The starting design was a 112-residue nanobody modelled against a HicB family protein from Planctomycetota. Every structure and binding outcome described here was computed, and none was measured.

Target sequence: MSTRSKESSGRKAKASKLLDRPFDPALLKRARKIACGYRLVLEVDKEAGFIGSSVELPGVFADGPTPDSCVEATQQALAFAVATMIECGQNPPAPASTDKRDVQVNVRLTAHEKSLLQEAARRLGFKGISDFVRIAALERTSAA

Starting nanobody: EVQLVESGGGLVQAGGSLRLSCVASGIISPFSMMAWYRQPPGNERDWVATINRDFIPYADSVKGRFTVSRDNAKNTLYLQMNSLEPEDTATYYCWDFNNDIWGQGTLVTVSS

The two are predicted to dock like this:
């Protein structure tokens, strides 16, 4: 009969409501949305069954006796890690499946440099200097 | 079922050091995410540090002064607190994310 164990666990869980939850619910919901897009890696382990991690946050781990339970635990650990990073003012990695242009970088240019880049963007058919700079820089990152 | 018991709190002068322990009564996976929180007198609970394998973030207020670690053989989570300041006065709690279990807390008082 595990009724006392469940009550004790429930009491400890209810007692924890006297302390603030570790994360604001809206923050945790946002963190889960980010983390659910991460690419998961499962490895068989003789002791734990399965060990889970992700490509985007490789330092965070969880485990579970079955693949399903391990995925669930790993997604929870990733959500908590992302929530922690956001609270610390750090930017969690973007999921590989998300390619929105929602990050901004500011670059200071001389007036001459700006004129050259604007003219090049116009001549090459880009909508503006930002699009041209983004594409040109990305092409450079694929050069080995 | 897992229970957590913190110890090592006490009265210490500013600039001093303390090492807190959080002993689990059952087996805790080395992959379990655990954390230290603290509640200053009359204030809300604040996050201090988290540990999950290689993910070990700290609150800005304790970076460089506090170190979290764990000893899996002893089933124990540690918080080493150095260069203590009166603002560190609080009841310190450990928390197991996976089971949503808190310890009872250990009081740290830092006198000027």
């Amino acid at each position: 009969m595990s009724t006392r164990s469940k009550e004790s666990s429930g009491r400890k869980a209810k007692a924890s409501k006297l302390l603030d939850r570790p994360f604001d619910p809206a923050l945790l919901k946002r963190a889960r949305k980010i983390a659910c897009g991460y690419r998961l890696v499962l490895e068989v382990d003789k002791e734990a069954g399965f060990i889970g991690s992700s490509v985007e946050l490789p330092g965070v781990f969880a485990d579970g006796p079955t693949p399903d339970s391990c995925v669930e635990a790993t997604q929870q650990a990733l959500a908590f890690a992302v929530a922690t990073m956001i609270e610390c003012g750090q930017n969690p990695p973007a999921p590989a499946s998300t390619d929105k242009r929602d990050v901004q970088v500011n670059v200071r240019l001389t007036a001459h440099e700006k004129s050259l880049l604007q003219e090049a963007a116009r001549r090459l058919g880009f909508k503006g200097i930002s699009d041209f700079v983004r594409i040109a820089a990305l092409e450079r990152t694929s050069a080995a | 079922e897992v229970q957590l018991v913190e110890s090592g709190g006490g009265l210490v002068q500013a600039g001093g050091s303390l090492r807190l322990s959080c002993v689990a009564s059952g087996i805790i996976s080395p992959f379990s995410m655990m954390a230290w929180y603290r509640q200053p007198p009359g204030n809300e609970r604040d996050w201090v540090a988290t540990i999950n394998r290689d993910f070990i973030p700290y609150a800005d207020s304790v970076k460089g002064r506090f170190t979290v670690s764990r000893d899996n053989a002893k089933n124990t989570l540690y918080l080493q607190m150095n260069s203590l300041e009166p603002e560190d006065t609080a009841t310190y709690y450990c928390w197991d994310f996976n089971n949503d279990i808190w310890g009872q807390g250990t009081l740290v008082t830092v006198s000027s």

With each chain numbered sequentially, the binder's CDR1 and CDR2 loops lay along target residues Gly59 to Asp63, where a loop ran into a strand. Binder Met33, Trp47, Phe55 and Phe97 covered a helical face of the target from Ala77 to Cys88, while binder Tyr37, Trp95 and Trp102 gathered around target Pro22. Each round made replacements in the best design so far, the incumbent.

## Round 1: F97Y

After F97Y, the binder was predicted to bind tighter, and the replacement was kept. In CDR3, Phe97 had rested on target Phe80, and Tyr97 touched both Phe80 and Phe23. Tyrosine preserved the aromatic ring and added a hydroxyl, which may have suited the edge of this hydrophobic patch.

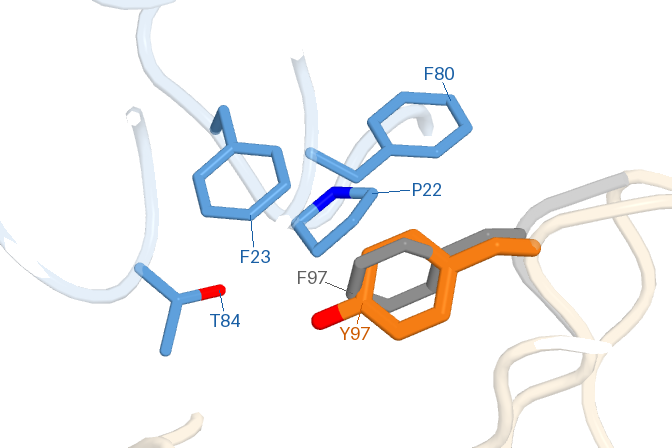
F97Y, with the old side chain gray, the new one orange and target Pro22, Phe23, Phe80 and Thr84 blue. Throughout, dashed lines are the polar contacts of just the one model drawn; a bond that most other predictions lack is treated as absent in the text.

## Round 2: F31N

F31N, applied to the incumbent, yielded a tighter predicted binder and was carried forward. In CDR1, Asn31 gave up the ring's contact with target Ile51, stayed against Phe61, Ala62 and Asp63, and added a hydrogen bond to Asp63. That bond plausibly outweighed two losses elsewhere: binder Met33's contact with target Ala81 and binder Trp102's hydrogen bond to the target Leu19 backbone.

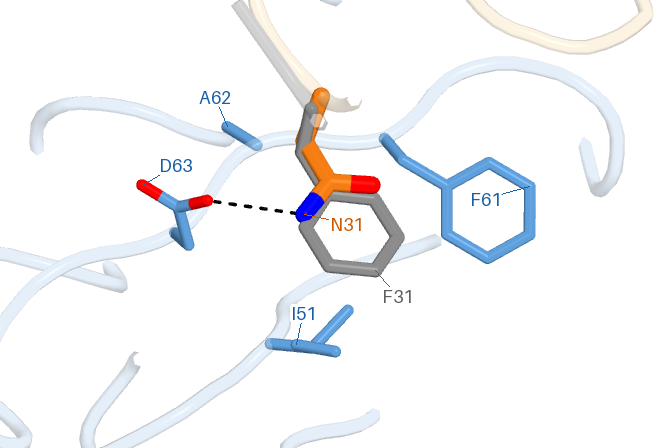
F31N beside target Ile51, Phe61, Ala62 and Asp63.

## Round 3: M33Y and D100Q

M33Y with D100Q brought a predicted gain in binding, and both joined the incumbent. In CDR1, Tyr33 retained methionine's contacts with target Ala77 and Phe80, reached Ala81, and hydrogen-bonded to Thr84 and the backbone of Phe80 and Ala81. In CDR3, Asp100 had sat near the similarly charged target Asp20, whereas neutral Gln100 just grazed target Arg21.

The binder shifted, bringing its Trp102 against target Pro22. A better fit to the helix or less repulsion could each have helped, but their effects were not separated.

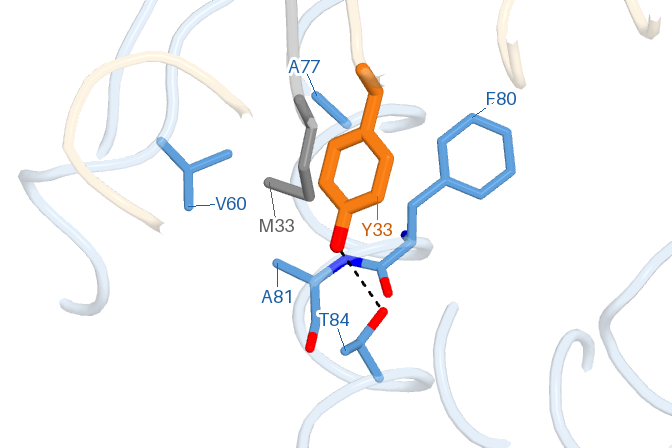
M33Y with target Ala77, Phe80, Ala81 and Thr84.

## Round 4: S29W and T50K

After S29W and T50K, the binder was expected to bind more loosely, so the incumbent stayed. In CDR1, Trp29 lost serine's hydrogen bond to target Asp63 and found no lasting partner. In CDR2, Thr50 had only brushed target Thr84, while Lys50 hydrogen-bonded to it and formed a salt bridge with target Glu87. Binder Trp47 also gained a hydrogen bond to that glutamate, yet the additions apparently did not cover the pair's cost.

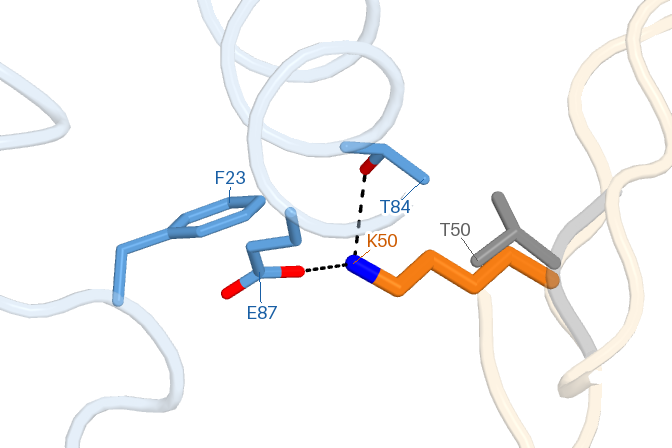
T50K near target Phe23, Thr84 and Glu87.

## Round 5: S29G and F55W

S29G and F55W yielded a far looser predicted binder and were dropped. Gly29 had no side chain to bond with target Asp63. In CDR2, Trp55 still covered target Val60, Ala81, Thr84 and Met85, but the binder moved, and its residues 54 and 55 lost their backbone hydrogen bonds to target Gly59. Either disruption could have mattered.

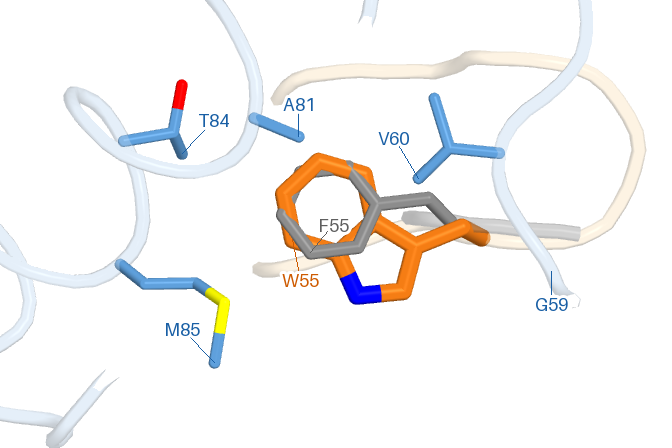
F55W among target Gly59, Val60, Ala81, Thr84 and Met85.

## Round 6: N31F and Y97F

The consequence of N31F with Y97F was a predicted loss of affinity, and neither was kept. Phe31 regained target Ile51 but surrendered the hydrogen bond to Asp63, probably a poor trade. Phe97 touched target Pro22, Phe23 and Phe80, just as the incumbent's tyrosine did.

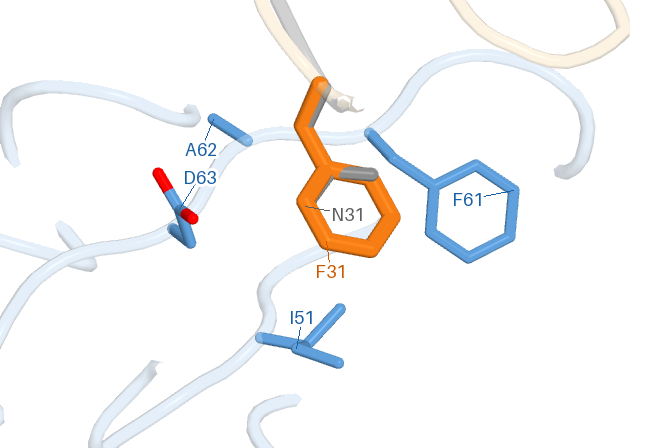
N31F beside target Ile51, Phe61, Ala62 and Asp63.

## Round 7: P57L

After P57L, modelled binding was weaker, and proline stayed. In CDR2, Leu57 held the contact with target Thr84 and added Met85, but binder Phe55 lost touch with that threonine. The larger side chain may have crowded its neighbour, or the loop may have needed proline's rigidity.

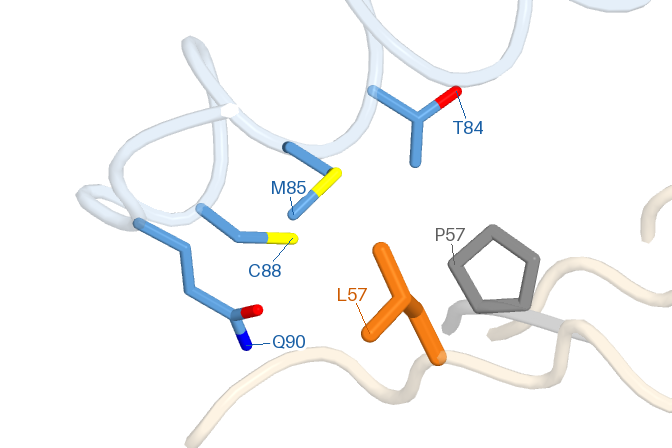
P57L near target Thr84, Met85, Cys88 and Gln90.

## Round 8: N52L and R53M

N52L and R53M, applied to CDR2, gave far weaker predicted binding and were discarded. Asn52 had lain against target Val60 and hydrogen-bonded to the Phe61 backbone, while Arg53 leaned on that same phenylalanine. The variant could not be placed reliably, so leucine's inability to make that bond was only a possible cause.

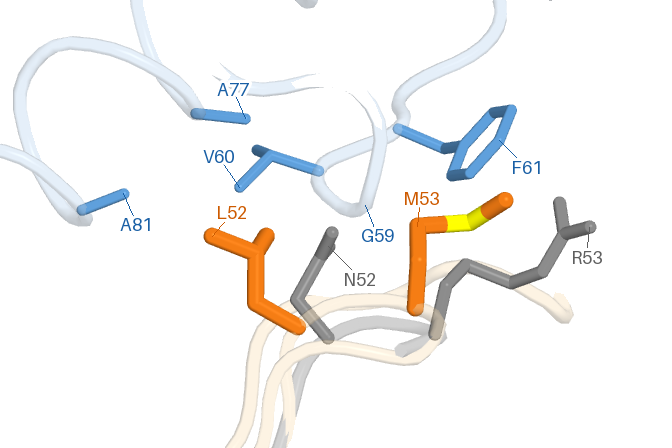
N52L and R53M overlaid on the incumbent's pose, near target Gly59, Val60 and Phe61.

## Round 9: P30R

P30R made no clear difference to predicted binding and was not adopted. In CDR1, Pro30 had lacked a consistent target contact, whereas Arg30 formed a salt bridge with target Asp45 as the binder shifted. Water competes for charges at an interface's rim, which may explain why the bridge earned so little.

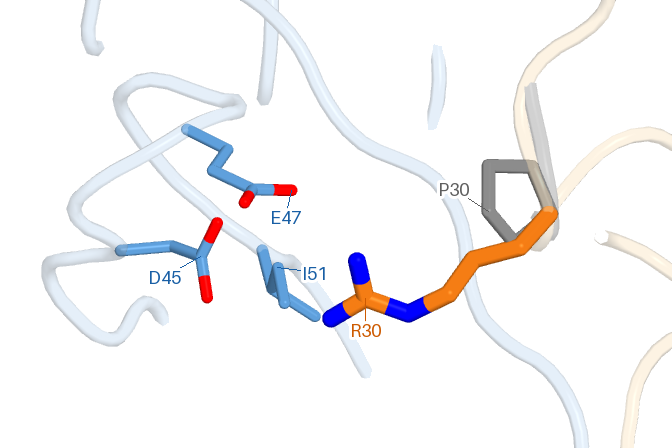
P30R near target Asp45, Glu47 and Ile51.

## Round 10: N52E and Y97F

After N52E and Y97F, the binder was predicted to bind far more loosely, and the incumbent stood. No dependable arrangement of the complex emerged. Glu52 would lack asparagine's hydrogen-bond donor for the target Phe61 backbone, and Phe97 lacked the hydroxyl, so both may have contributed.

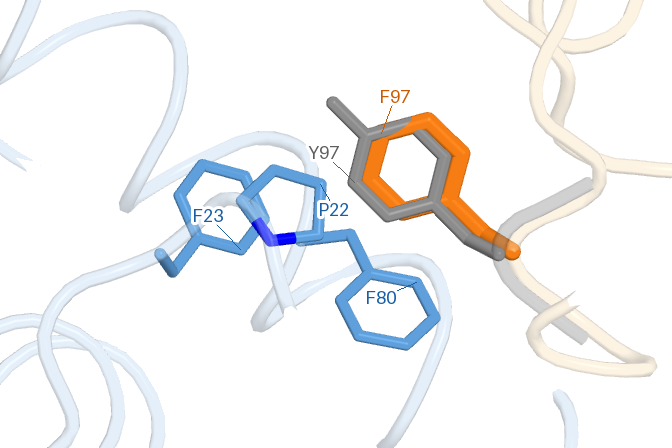
Y97F overlaid on the incumbent's pose, with target Pro22, Phe23 and Phe80.

## Round 11: S29D and F55L

S29D and F55L yielded a much looser computed binder and were set aside. Its position was too uncertain to assign contacts. Asp29 might have repelled target Asp63, serine's former partner, and Leu55 might have underfilled phenylalanine's place between target Val60 and the helix.

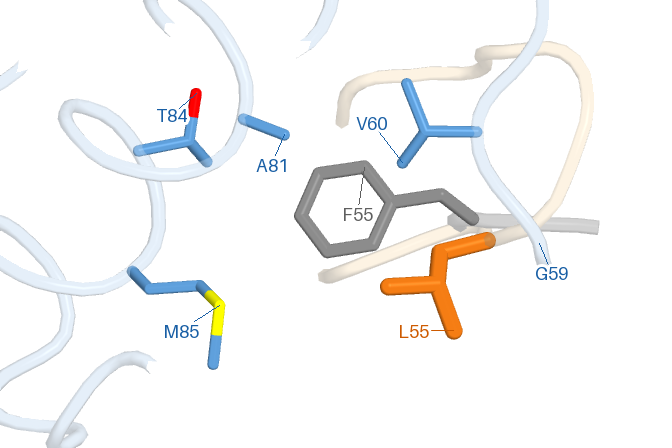
F55L overlaid on the incumbent's pose, among target Val60, Ala81, Thr84 and Met85.

## Round 12: R53F

R53F brought a large predicted loss of affinity, so arginine remained. Phe53 still touched target Phe61, but binder Ser29 lost its hydrogen bond to target Asp63, and binder Asn31 came away from target Phe61 and Ala62. The rigid ring in CDR2 seemed to unsettle neighbouring CDR1.

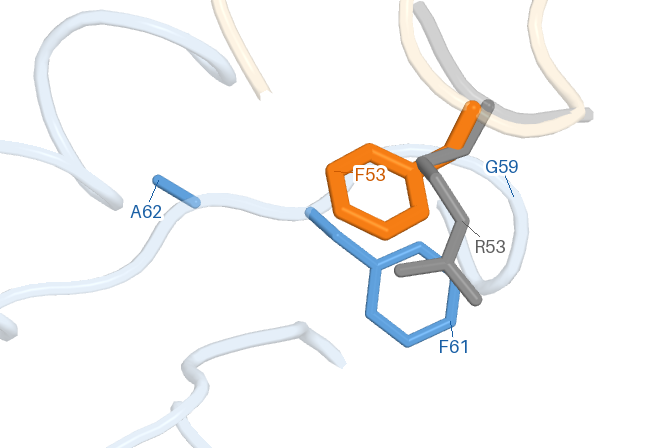
R53F beside target Gly59, Phe61 and Ala62.

## Round 13: N31Q

After N31Q, expected binding was far weaker, and the replacement was rejected. Asn31 had fitted against target Phe61 to Asp63, but the variant had no trustworthy placement to compare. Glutamine carries the same amide one carbon farther out, perhaps too far to preserve the bond to target Asp63.

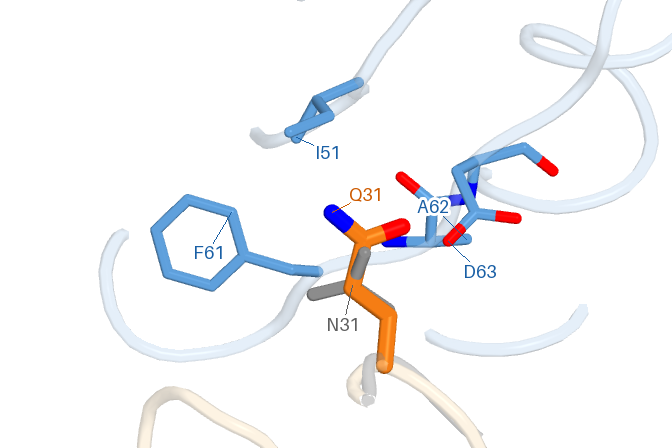
N31Q overlaid on the incumbent's pose, beside target Ile51, Phe61, Ala62 and Asp63.

## Round 14: Y33E and D54S

Y33E and D54S produced a far looser predicted binder, and neither was retained. Glu33 lost tyrosine's hydrogen bonds and merely skimmed target Ala77, Phe80 and Ala81. Ser54 kept the backbone bond to target Gly59 but no longer nestled against it. The binder shifted, loosening its Asn31 from target Asp63 and its Phe55 from target Thr84. A charge facing the hydrophobic helix was a plausible cause, though it was not tested alone.

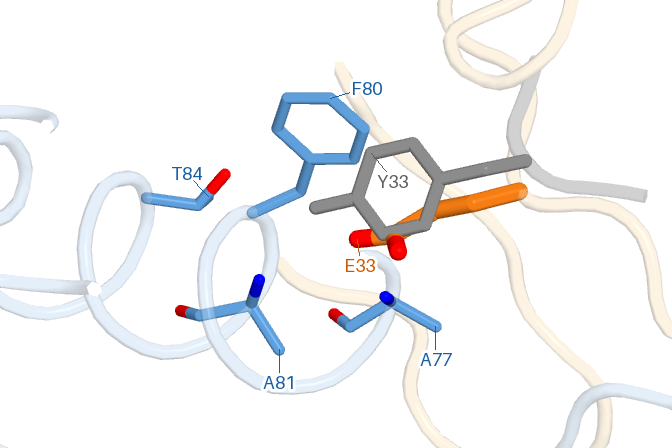
Y33E with target Ala77, Phe80, Ala81 and Thr84.

## Round 15: Y97F

The consequence of Y97F alone was a large predicted loss, and tyrosine stayed. The binder moved, yet both rings touched target Pro22, Phe23 and Phe80, so the contacts did not explain the hydroxyl's value. The loss had been milder alongside N31F in round 6, suggesting that these effects did not simply add.

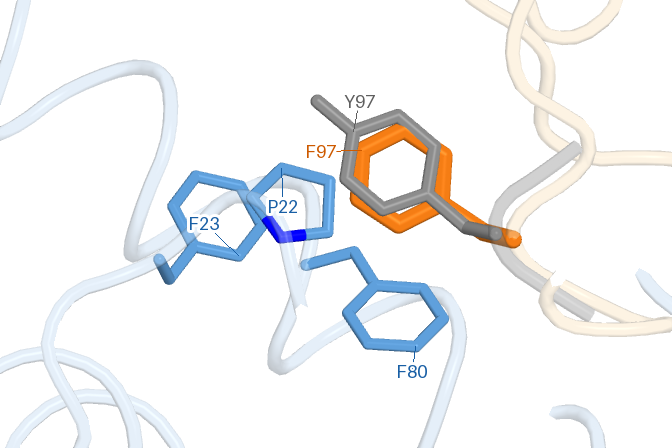
Y97F with target Pro22, Phe23 and Phe80.

## Round 16: F55W

After F55W alone, the binder was predicted to bind far more loosely, leaving the incumbent unchanged. Trp55 kept phenylalanine's packing partners, but binder residues 54 and 55 again lost their backbone hydrogen bonds to target Gly59. The bulkier ring probably pushed CDR2 away from the target loop.

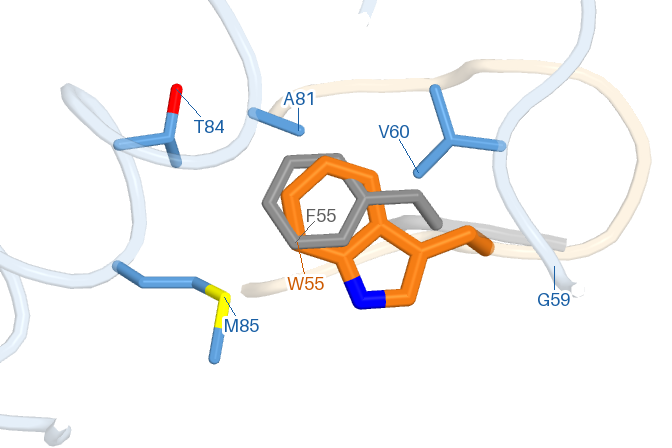
F55W among target Gly59, Val60, Ala81, Thr84 and Met85.

## The final design

The best design came from round 3 and carried F31N, M33Y, F97Y and D100Q. It was predicted to bind far better than the start, with a confidently modelled interface.

Final nanobody: EVQLVESGGGLVQAGGSLRLSCVASGIISPNSYMAWYRQPPGNERDWVATINRDFIPYADSVKGRFTVSRDNAKNTLYLQMNSLEPEDTATYYCWDYNNQIWGQGTLVTVSS

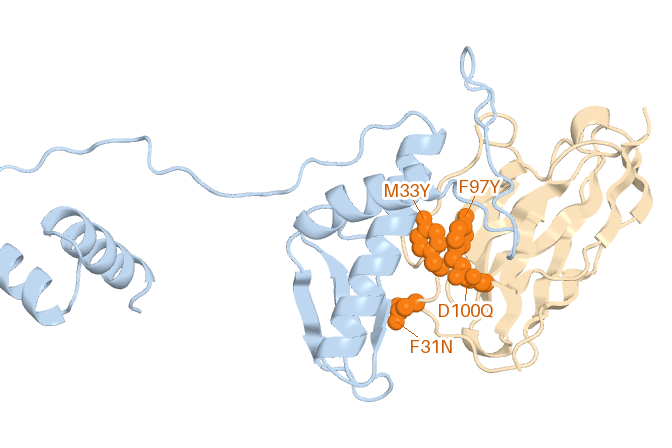
The final complex, with the target pale blue, the binder pale orange and the side chains changed from the start as orange spheres.

Along the target's Gly59 to Asp63 stretch, the predictions favored short hydrogen-bonding side chains on the binder: Asn31 and, on evidence from paired replacements only, Ser29 and Asn52. Against the target helix and the patch around its Pro22, they favored particular aromatics: phenylalanine at binder position 55 and tyrosine at 97. Tyrosine at 33 and neutral glutamine at 100 were favored as a pair, while binder Arg53 and Pro57 fared better than the alternatives tried.

The predictions argued against extra bulk at binder positions 55 and 57, a longer amide at 31 and phenylalanine at 53, and less directly against acids at 29, 33 and 52. Variants with new salt bridges brought no predicted gain. The favored binder kept its rings against the helix while preserving its hydrogen bonds to target Gly59, Phe61 and Asp63.